A glutamate on a loop of the target offered both its backbone and its side chain to the starting antibody, whose heavy-chain CDR-H2 lay against it. The target was a DUF1902 domain-containing protein from Candidatus Competibacteraceae, possibly one domain of it, and the binder was an antibody Fv. Every structure and binding outcome described here came from computation, not experiment.

Target sequence: MTTLEIRAIWDDEAQVWYSVSDEVPGLCVEARTLDELIDIATALTPELLEANRMTPVDPVQLHITAERTTLAKAA

Starting design: VH: QVQLQESGPGLVKPSQTLSLTCSFSGFTSSSYGSSLGWIRQPSGKGLEWLAHILQLRKKFYNPSLKSRLTISKDTSKNQVSLKITSVTAADTAVYFCARIDLAFFIIDDWGQGTLVTVSS VL: DIQMTQSTSSLSASVGDRVTITCRASQDIKNFLSWYQQKPGKAVKLLIYYADSLESGVPSRFSGSGSGTDYTLTISSLQQEDFATYFCLQFLGHSITFGQGTKLEIK

Computed backbone of the complex, before any changes:
Amino acid sequence: MTTLEIRAIWDDEAQVWYSVSDEVPGLCVEARTLDELIDIATALTPELLEANRMTPVDPVQLHITAERTTLAKAA
Amino acid sequence: QVQLQESGPGLVKPSQTLSLTCSFSGFTSSSYGSSLGWIRQPSGKGLEWLAHILQLRKKFYNPSLKSRLTISKDTSKNQVSLKITSVTAADTAVYFCARIDLAFFIIDDWGQGTLVTVSS
Amino acid sequence: DIQMTQSTSSLSASVGDRVTITCRASQDIKNFLSWYQQKPGKAVKLLIYYADSLESGVPSRFSGSGSGTDYTLTISSLQQEDFATYFCLQFLGHSITFGQGTKLEIK
Repeated sequence: MTTLEIRAIWDDEAQVWYSVSDEVPGLCVEARTLDELIDIATALTPELLEANRMTPVDPVQLHITAERTTLAKAA
Repeated sequence: QVQLQESGPGLVKPSQTLSLTCSFSGFTSSSYGSSLGWIRQPSGKGLEWLAHILQLRKKFYNPSLKSRLTISKDTSKNQVSLKITSVTAADTAVYFCARIDLAFFIIDDWGQGTLVTVSS
Repeated sequence: DIQMTQSTSSLSASVGDRVTITCRASQDIKNFLSWYQQKPGKAVKLLIYYADSLESGVPSRFSGSGSGTDYTLTISSLQQEDFATYFCLQFLGHSITFGQGTKLEIK
């Protein structure tokens, strides 16, 4: 099992999640929800690895960490 | 066929804001991995990437210029725009609009460029 | 920030010559390097992507090679239309850095 790291980061200005990954080169996705980002990343990663000549011999697992900062207002 | 056409002011005075617009056609911006951006080239010098903007408007800026740059996109007009604040003579360059393919990490289409001169 | 260096700013050659242009990155760019041709008054043209893949419509006399930090563009038999400026581009992650370019001039 090959595990690849993907960071999902919320962009508050654009109101989207976007991906950052050193281990899946070319994975530069944006989506309105985290679940949608995960679906796109899961679908594209095998194709990107193959196009970049990095196809592993064993199954690929994605480890996705998400980060978002938000304000908590005083009542 | 992809078409990118830059429009700019030609001449801008120091300390003013430089505004550029690119009209684009011949591709859908809904393609995953496709974005639009700006690159400049001062006379006799190398190329410098400025910014690009994704389909849902996620923006990336050259870190050395980020405080002065604003990229935006008007989908209804098929236009992408760039503003550079507080210009100096160092901002004199040919400015290119570009289509950037993030799946292959290339610039697959370039506009012809528009010259902007910063002078008193 | 990743620096790209083209060690030769200008190169003189004759039609029929084999020409090589090199580009060095300040760190491993994992073959995310592309080569471009720039001529005055013409749109910039992509030649090579992923270090060694030829773009559709580009003549087979152009080839790319290299890995890690060192990359090379080769023109196997120079033609009259190949006199231009050539530059490399790295695009690892979300920022783009260019080599300063190599002007290929007729001897």

Numbering runs sequentially along each chain, without a standard antibody scheme. Each mutant was made from the best design so far and compared with it.

Against the target, heavy-chain Leu54 to Val with light-chain Phe32 to Tyr made for a far worse predicted binder. Leu54, in CDR-H2, had rested on the loop glutamate, target Glu30, and Phe32, in CDR-L1, on target Pro25 and Asn52. The mutant could not be placed reliably, so no new contacts could explain the loss. The starting design was kept.

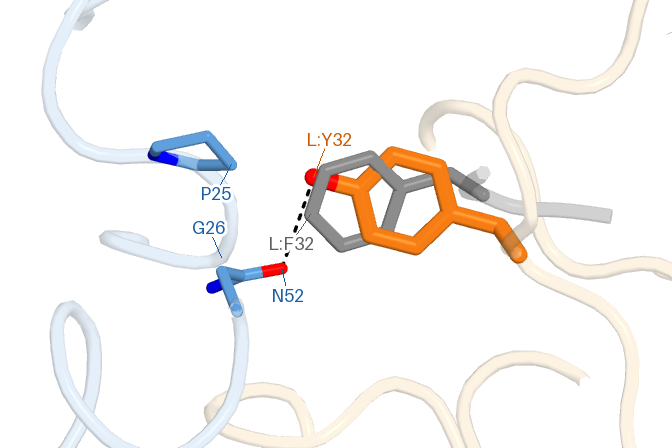
Light-chain Phe32 to Tyr near target Pro25, Gly26 and Asn52, with the old side chain gray, the new one orange and target residues blue. Only one of the repeated predictions is pictured each time, with dashes for its possible hydrogen bonds; the discussion ignores those that don't recur across predictions.

Carrying heavy-chain Tyr32 to His and Ala103 to Leu, the binder was predicted to attach more firmly. In CDR-H1, His32 met target Ile40, whereas the tyrosine had met Leu44. In CDR-H3, the alanine had only grazed the target, but Leu103 reached Leu44. Together they plausibly covered more of this hydrophobic helical surface, although light-chain Tyr50 lost its hydrogen bond to target Asn52. Both substitutions were carried forward.

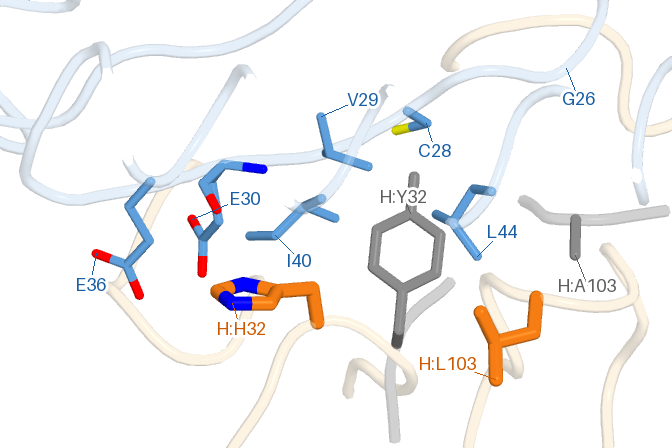
Heavy-chain Tyr32 to His and Ala103 to Leu, with target residues including Ile40 and Leu44.

With heavy-chain Leu56 to Phe and Phe105 to Gln, binding was expected to stay about level. Phe56, in CDR-H2, kept the backbone hydrogen bond to target Glu30 but lost Val16. Gln105, in CDR-H3, stayed on target Gly26 while giving up Cys28 and Leu48. The lost contacts were apparently dispensable, and neither substitution was adopted.

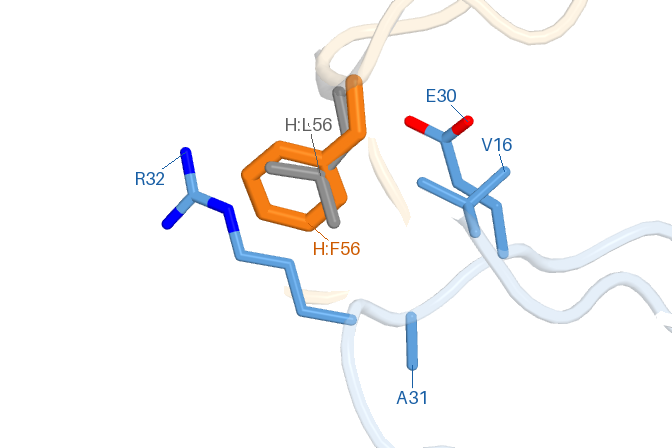
Heavy-chain Leu56 to Phe beside target Val16, Glu30, Ala31 and Arg32.

With heavy-chain Gly33 to Leu and Leu102 to Phe, the modelled association seemed to improve. Gly33, in CDR-H1, had made no lasting contact, whereas leucine lay against target Leu44 and Leu48. In CDR-H3, Phe102 covered target Gly26 and Cys28, where leucine had only brushed the cysteine. Glycine leaves the backbone exposed, which can suit a flat ring. Heavy-chain Leu103 also gained target Glu47 and Leu48. Added nonpolar packing probably explained the gain, and this pair was kept.

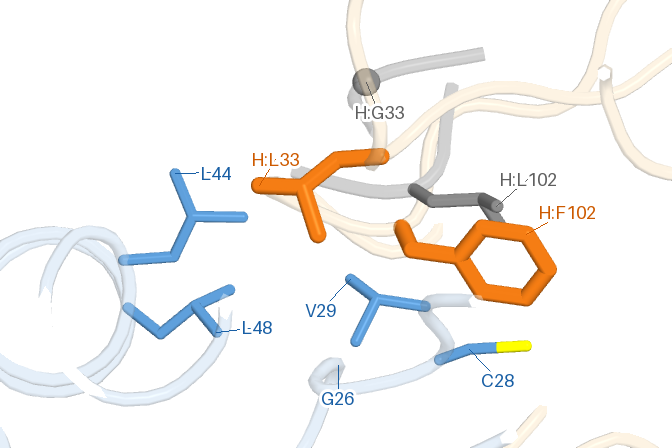
Heavy-chain Leu102 to Phe and Gly33 to Leu near target Gly26, Cys28, Leu44 and Leu48, with the old binder laid onto the new pose.

Heavy-chain Leu56 to Arg with Phe104 to His made for a better predicted binder. Arg56 retained the backbone bond and packing at target Glu30 but shed its other contacts. Position 104, in CDR-H3, skimmed target Ala51 before and after. Nearby, heavy-chain Arg57 gained target Ala14 and a backbone bond to Glu30, while Gln55 lost its own bond to Glu30 and Lys59 its salt bridge to target Glu13. The benefit may have come from this resettling of CDR-H2. Both substitutions were carried forward.

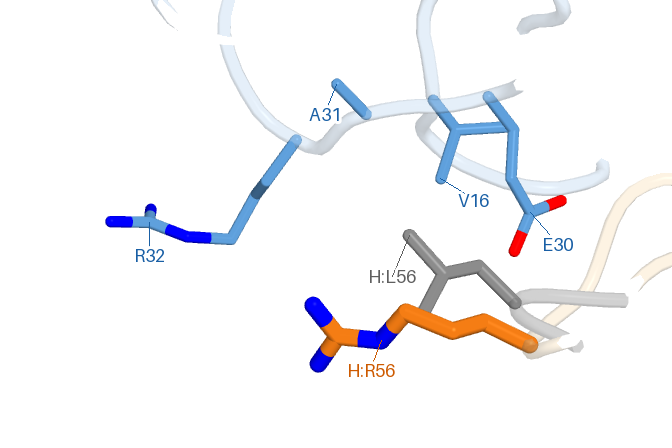
Heavy-chain Leu56 to Arg with target Val16, Glu30, Ala31 and Arg32.

Carrying heavy-chain His104 to Asp and Phe105 to Tyr, the binder was expected to attach less firmly. Asp104 lost even the faint touch on target Ala51. Tyr105 remained on target Pro25 and Gly26 and added a hydrogen bond to the Gly26 backbone. The contacts did not explain the decline, though a negative charge near an acidic target could have been costly. The pair was dropped.

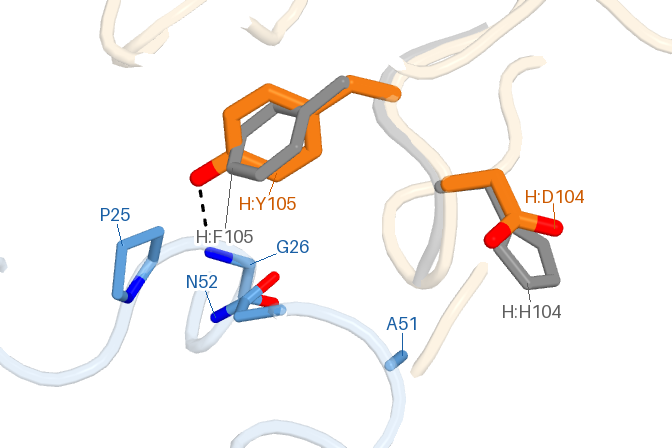
Heavy-chain Phe105 to Tyr and His104 to Asp near target Pro25, Gly26, Ala51 and Asn52.

After heavy-chain Leu54 to Gln and Phe60 to Leu, predicted binding fell sharply. By then Leu54 spanned target Cys28, Val29 and Glu30, and Phe60, also in CDR-H2, lay on Tyr18 and Cys28. No dependable pose emerged. A polar amide and a smaller side chain may have served this largely nonpolar patch poorly, and neither was kept.

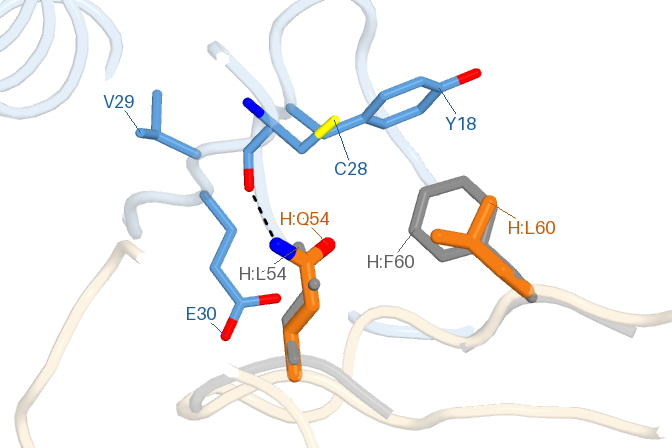
Heavy-chain Leu54 to Gln and Phe60 to Leu with target Tyr18, Cys28, Val29 and Glu30.

With heavy-chain Phe105 to Leu and light-chain Lys30 to Arg, the computed association seemed to strengthen. Leu105 preserved the packing on target Pro25 and Gly26, so a ring appeared unnecessary there. In CDR-L1, the lysine had found no stable partner, while Arg30 hydrogen-bonded to the backbone of target Asp22. Arginine's reach and multiple donors suit such a contact, though its share of the gain was not isolated. This mutant became the best design so far.

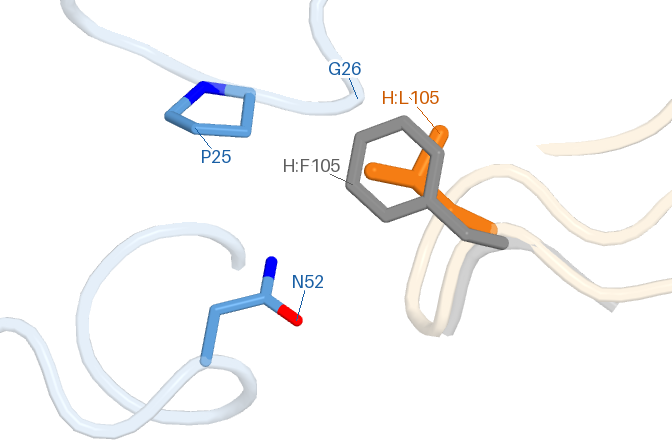
Heavy-chain Phe105 to Leu beside target Pro25, Gly26 and Asn52.

Heavy-chain Leu54 to Thr with light-chain Gly93 to His made for a much poorer predicted binder. Thr54 hydrogen-bonded to target Glu30 but no longer covered Cys28 or Val29. His93, in CDR-L3, bonded to target Asp22, where glycine had made no regular contact. Heavy-chain Arg57 lost target Ala14, Val16 and its backbone bond to Glu30. The new hydrogen bonds apparently could not repay the lost packing, and the pair was discarded.

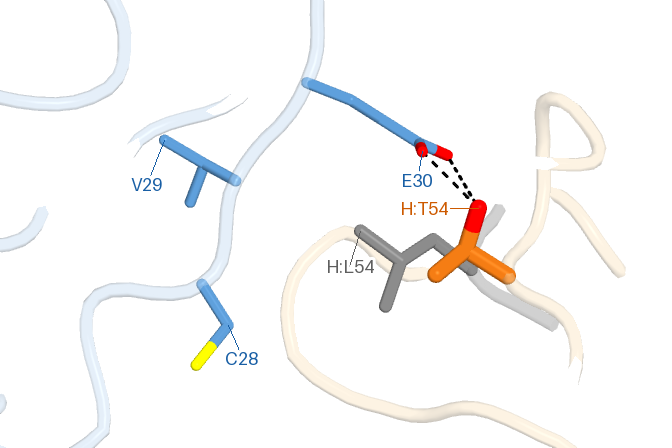
Heavy-chain Leu54 to Thr with target Cys28, Val29 and Glu30.

Carrying heavy-chain Gln55 to Ser and light-chain Phe32 to Tyr, the binder was predicted to attach about as firmly. Position 55, in CDR-H2, only grazed target Glu30 with either side chain. Tyr32 kept target Pro25 and Asn52 and added a hydrogen bond to Asn52. Neither was adopted, but this tolerance suggested that valine at heavy-chain 54 had been the likelier problem in the first mutant.

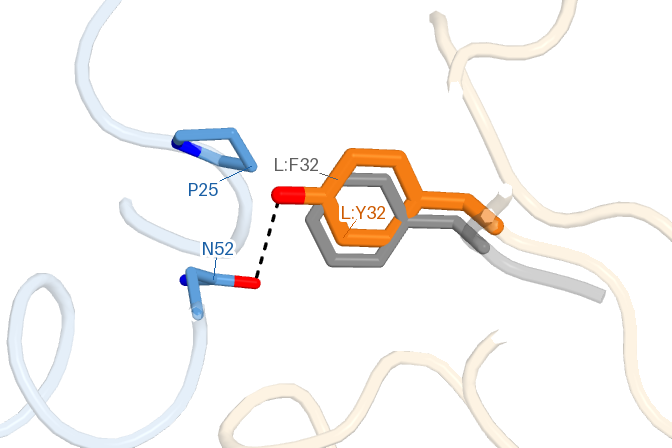
Light-chain Phe32 to Tyr beside target Pro25 and Asn52.

With heavy-chain Arg56 to Gln and Lys58 to Tyr, binding was expected to decrease steeply. Both original CDR-H2 residues had made backbone bonds to target Glu30, and Lys58 had also packed on Tyr18 and formed a salt bridge with Asp11. The mutant had no trustworthy pose and was set aside. Tyrosine could not supply that salt bridge, which offered one possible reason.

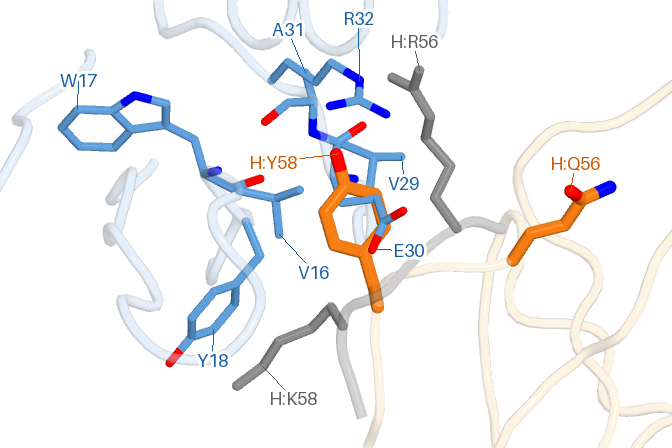
Heavy-chain Lys58 to Tyr and Arg56 to Gln near target Tyr18, Glu30 and Arg32, with the mutant laid onto the earlier design's pose.

With heavy-chain Phe60 to Tyr and light-chain Phe32 to Tyr, the modelled association seemed to hold. Tyr60 only brushed target Tyr18 and Ser19, where phenylalanine had packed on Tyr18. Light-chain Tyr32 again bonded to target Asn52. The added hydroxyls brought no net benefit, and the best design so far stood.

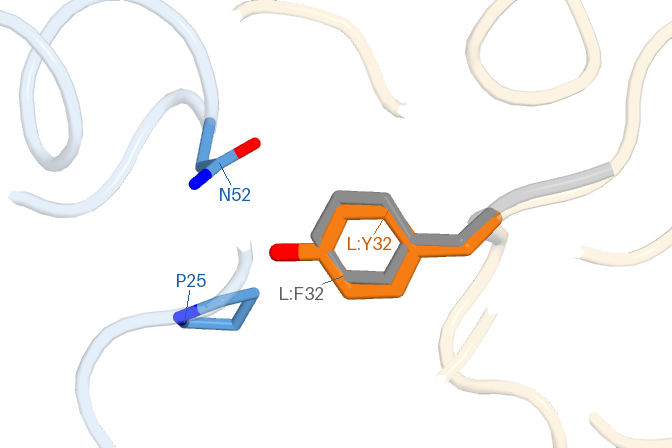
Light-chain Phe32 to Tyr with target Pro25 and Asn52.

Heavy-chain Arg56 to Asn with His104 to Tyr made for an essentially unchanged binder in the prediction. Asn56 kept the backbone bond to target Glu30, giving up packing there but also removing a positive charge close to target Arg32. Tyr104 settled on target Ala51, which histidine had merely skimmed. These changes may have balanced, and neither was retained.

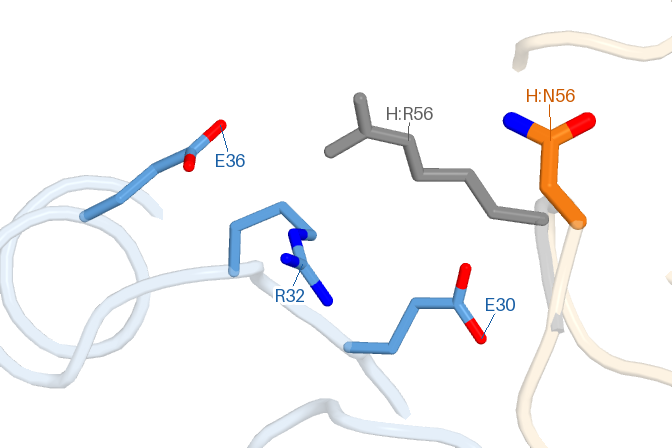
Heavy-chain Arg56 to Asn with target Glu30, Arg32 and Glu36.

Carrying heavy-chain Arg56 to Thr and light-chain Phe32 to Tyr, the binder was expected to attach with about equal firmness. Thr56 preserved the backbone bond to target Glu30 and traded packing for another hydrogen bond to it. Light-chain Tyr32 bonded to target Asn52, while Tyr50 lost its bond to that residue's backbone. The pair was not kept, but position 56 appeared to depend more on its backbone than its side chain.

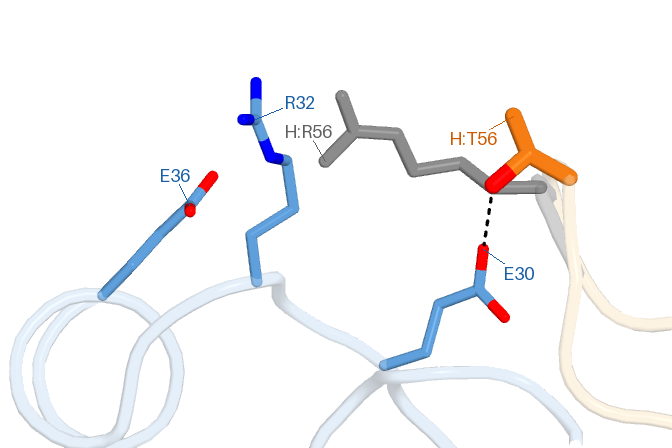
Heavy-chain Arg56 to Thr beside target Glu30, Arg32 and Glu36.

After heavy-chain Lys58 to Asn and light-chain Tyr50 to Gln, predicted binding dropped a long way. Asn58 held target Tyr18 and Glu30 but replaced the Asp11 salt bridge with a neutral hydrogen bond. In CDR-L2, Gln50 bonded to target Ala51 and Asn52 but lacked the tyrosine's packing on Asn52 and Arg53. Heavy-chain Arg57 also left target Ala14 and Val16. Either substitution could have been responsible, and both were dropped.

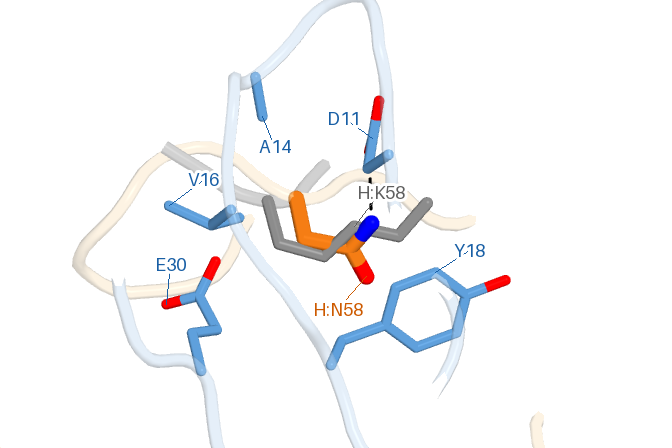
Heavy-chain Lys58 to Asn with target Asp11, Ala14, Val16, Tyr18 and Glu30.

With heavy-chain Lys58 to Leu and light-chain Arg30 to Asn, the computed association seemed to deteriorate severely. Leu58 kept the lysine's packing and backbone bond and added target Val16, yet could form no salt bridge with Asp11. Asn30 lost the bond to target Asp22. The pair was rejected. Every replacement of Lys58 had accompanied a large decline, suggesting that its charge mattered, although none was tested alone.

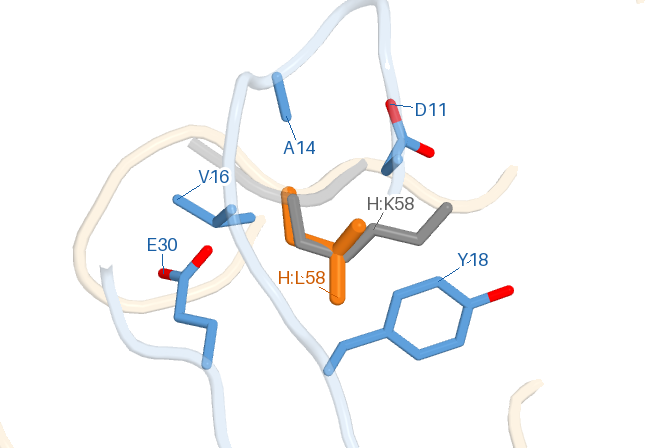
Heavy-chain Lys58 to Leu with target Asp11, Ala14, Val16, Tyr18 and Glu30.

The best design overall was the mutant that introduced heavy-chain Leu105 and light-chain Arg30, which also inherited heavy-chain His32, Leu33, Arg56, Phe102, Leu103 and His104. It had a confidently modelled interface and was predicted to bind far better than the start.

Final design: VH: QVQLQESGPGLVKPSQTLSLTCSFSGFTSSSHLSSLGWIRQPSGKGLEWLAHILQRRKKFYNPSLKSRLTISKDTSKNQVSLKITSVTAADTAVYFCARIDFLHLIIDDWGQGTLVTVSS VL: DIQMTQSTSSLSASVGDRVTITCRASQDIRNFLSWYQQKPGKAVKLLIYYADSLESGVPSRFSGSGSGTDYTLTISSLQQEDFATYFCLQFLGHSITFGQGTKLEIK

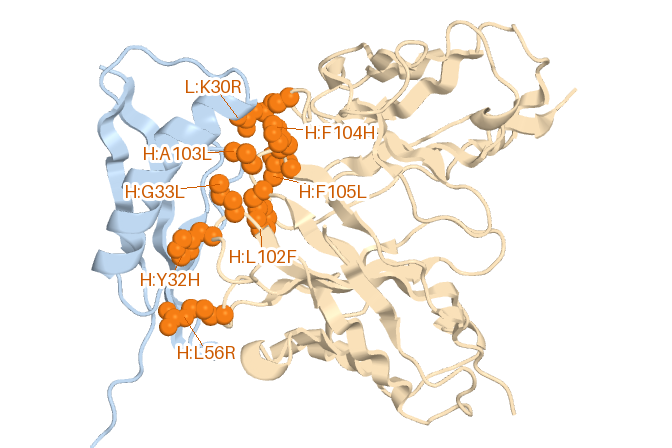
The whole final complex, with the target pale blue, the binder pale orange and side chains that differ from the start as orange spheres.

The predictions favored a CDR-H2 whose backbone bonded to target Glu30 through heavy-chain positions 56 to 58, with lysine at 58 pairing with target Asp11 and leucine at 54 covering target Cys28 and Val29. Position 56 accepted varied side chains. They also favored nonpolar bulk: leucines at heavy-chain 33 and 103 against the helical surface around target Leu44 and Leu48, and phenylalanine at 102 with leucine at 105 over the loop from target Pro25 to Cys28. At the edge, the preferred design placed light-chain Arg30 on the target's Asp22 backbone, aromatic light-chain residues 32 and 50 on target Asn52, and light-chain Asp52 against target Arg53.

Since substitutions came in pairs, the cautions remained inferences. The predictions argued against shorter or polar side chains at heavy-chain 54, against removing the charge at 58, and more tentatively against aspartate at 104. Extra hydrogen bonds did not make up for lost packing or a lost salt bridge.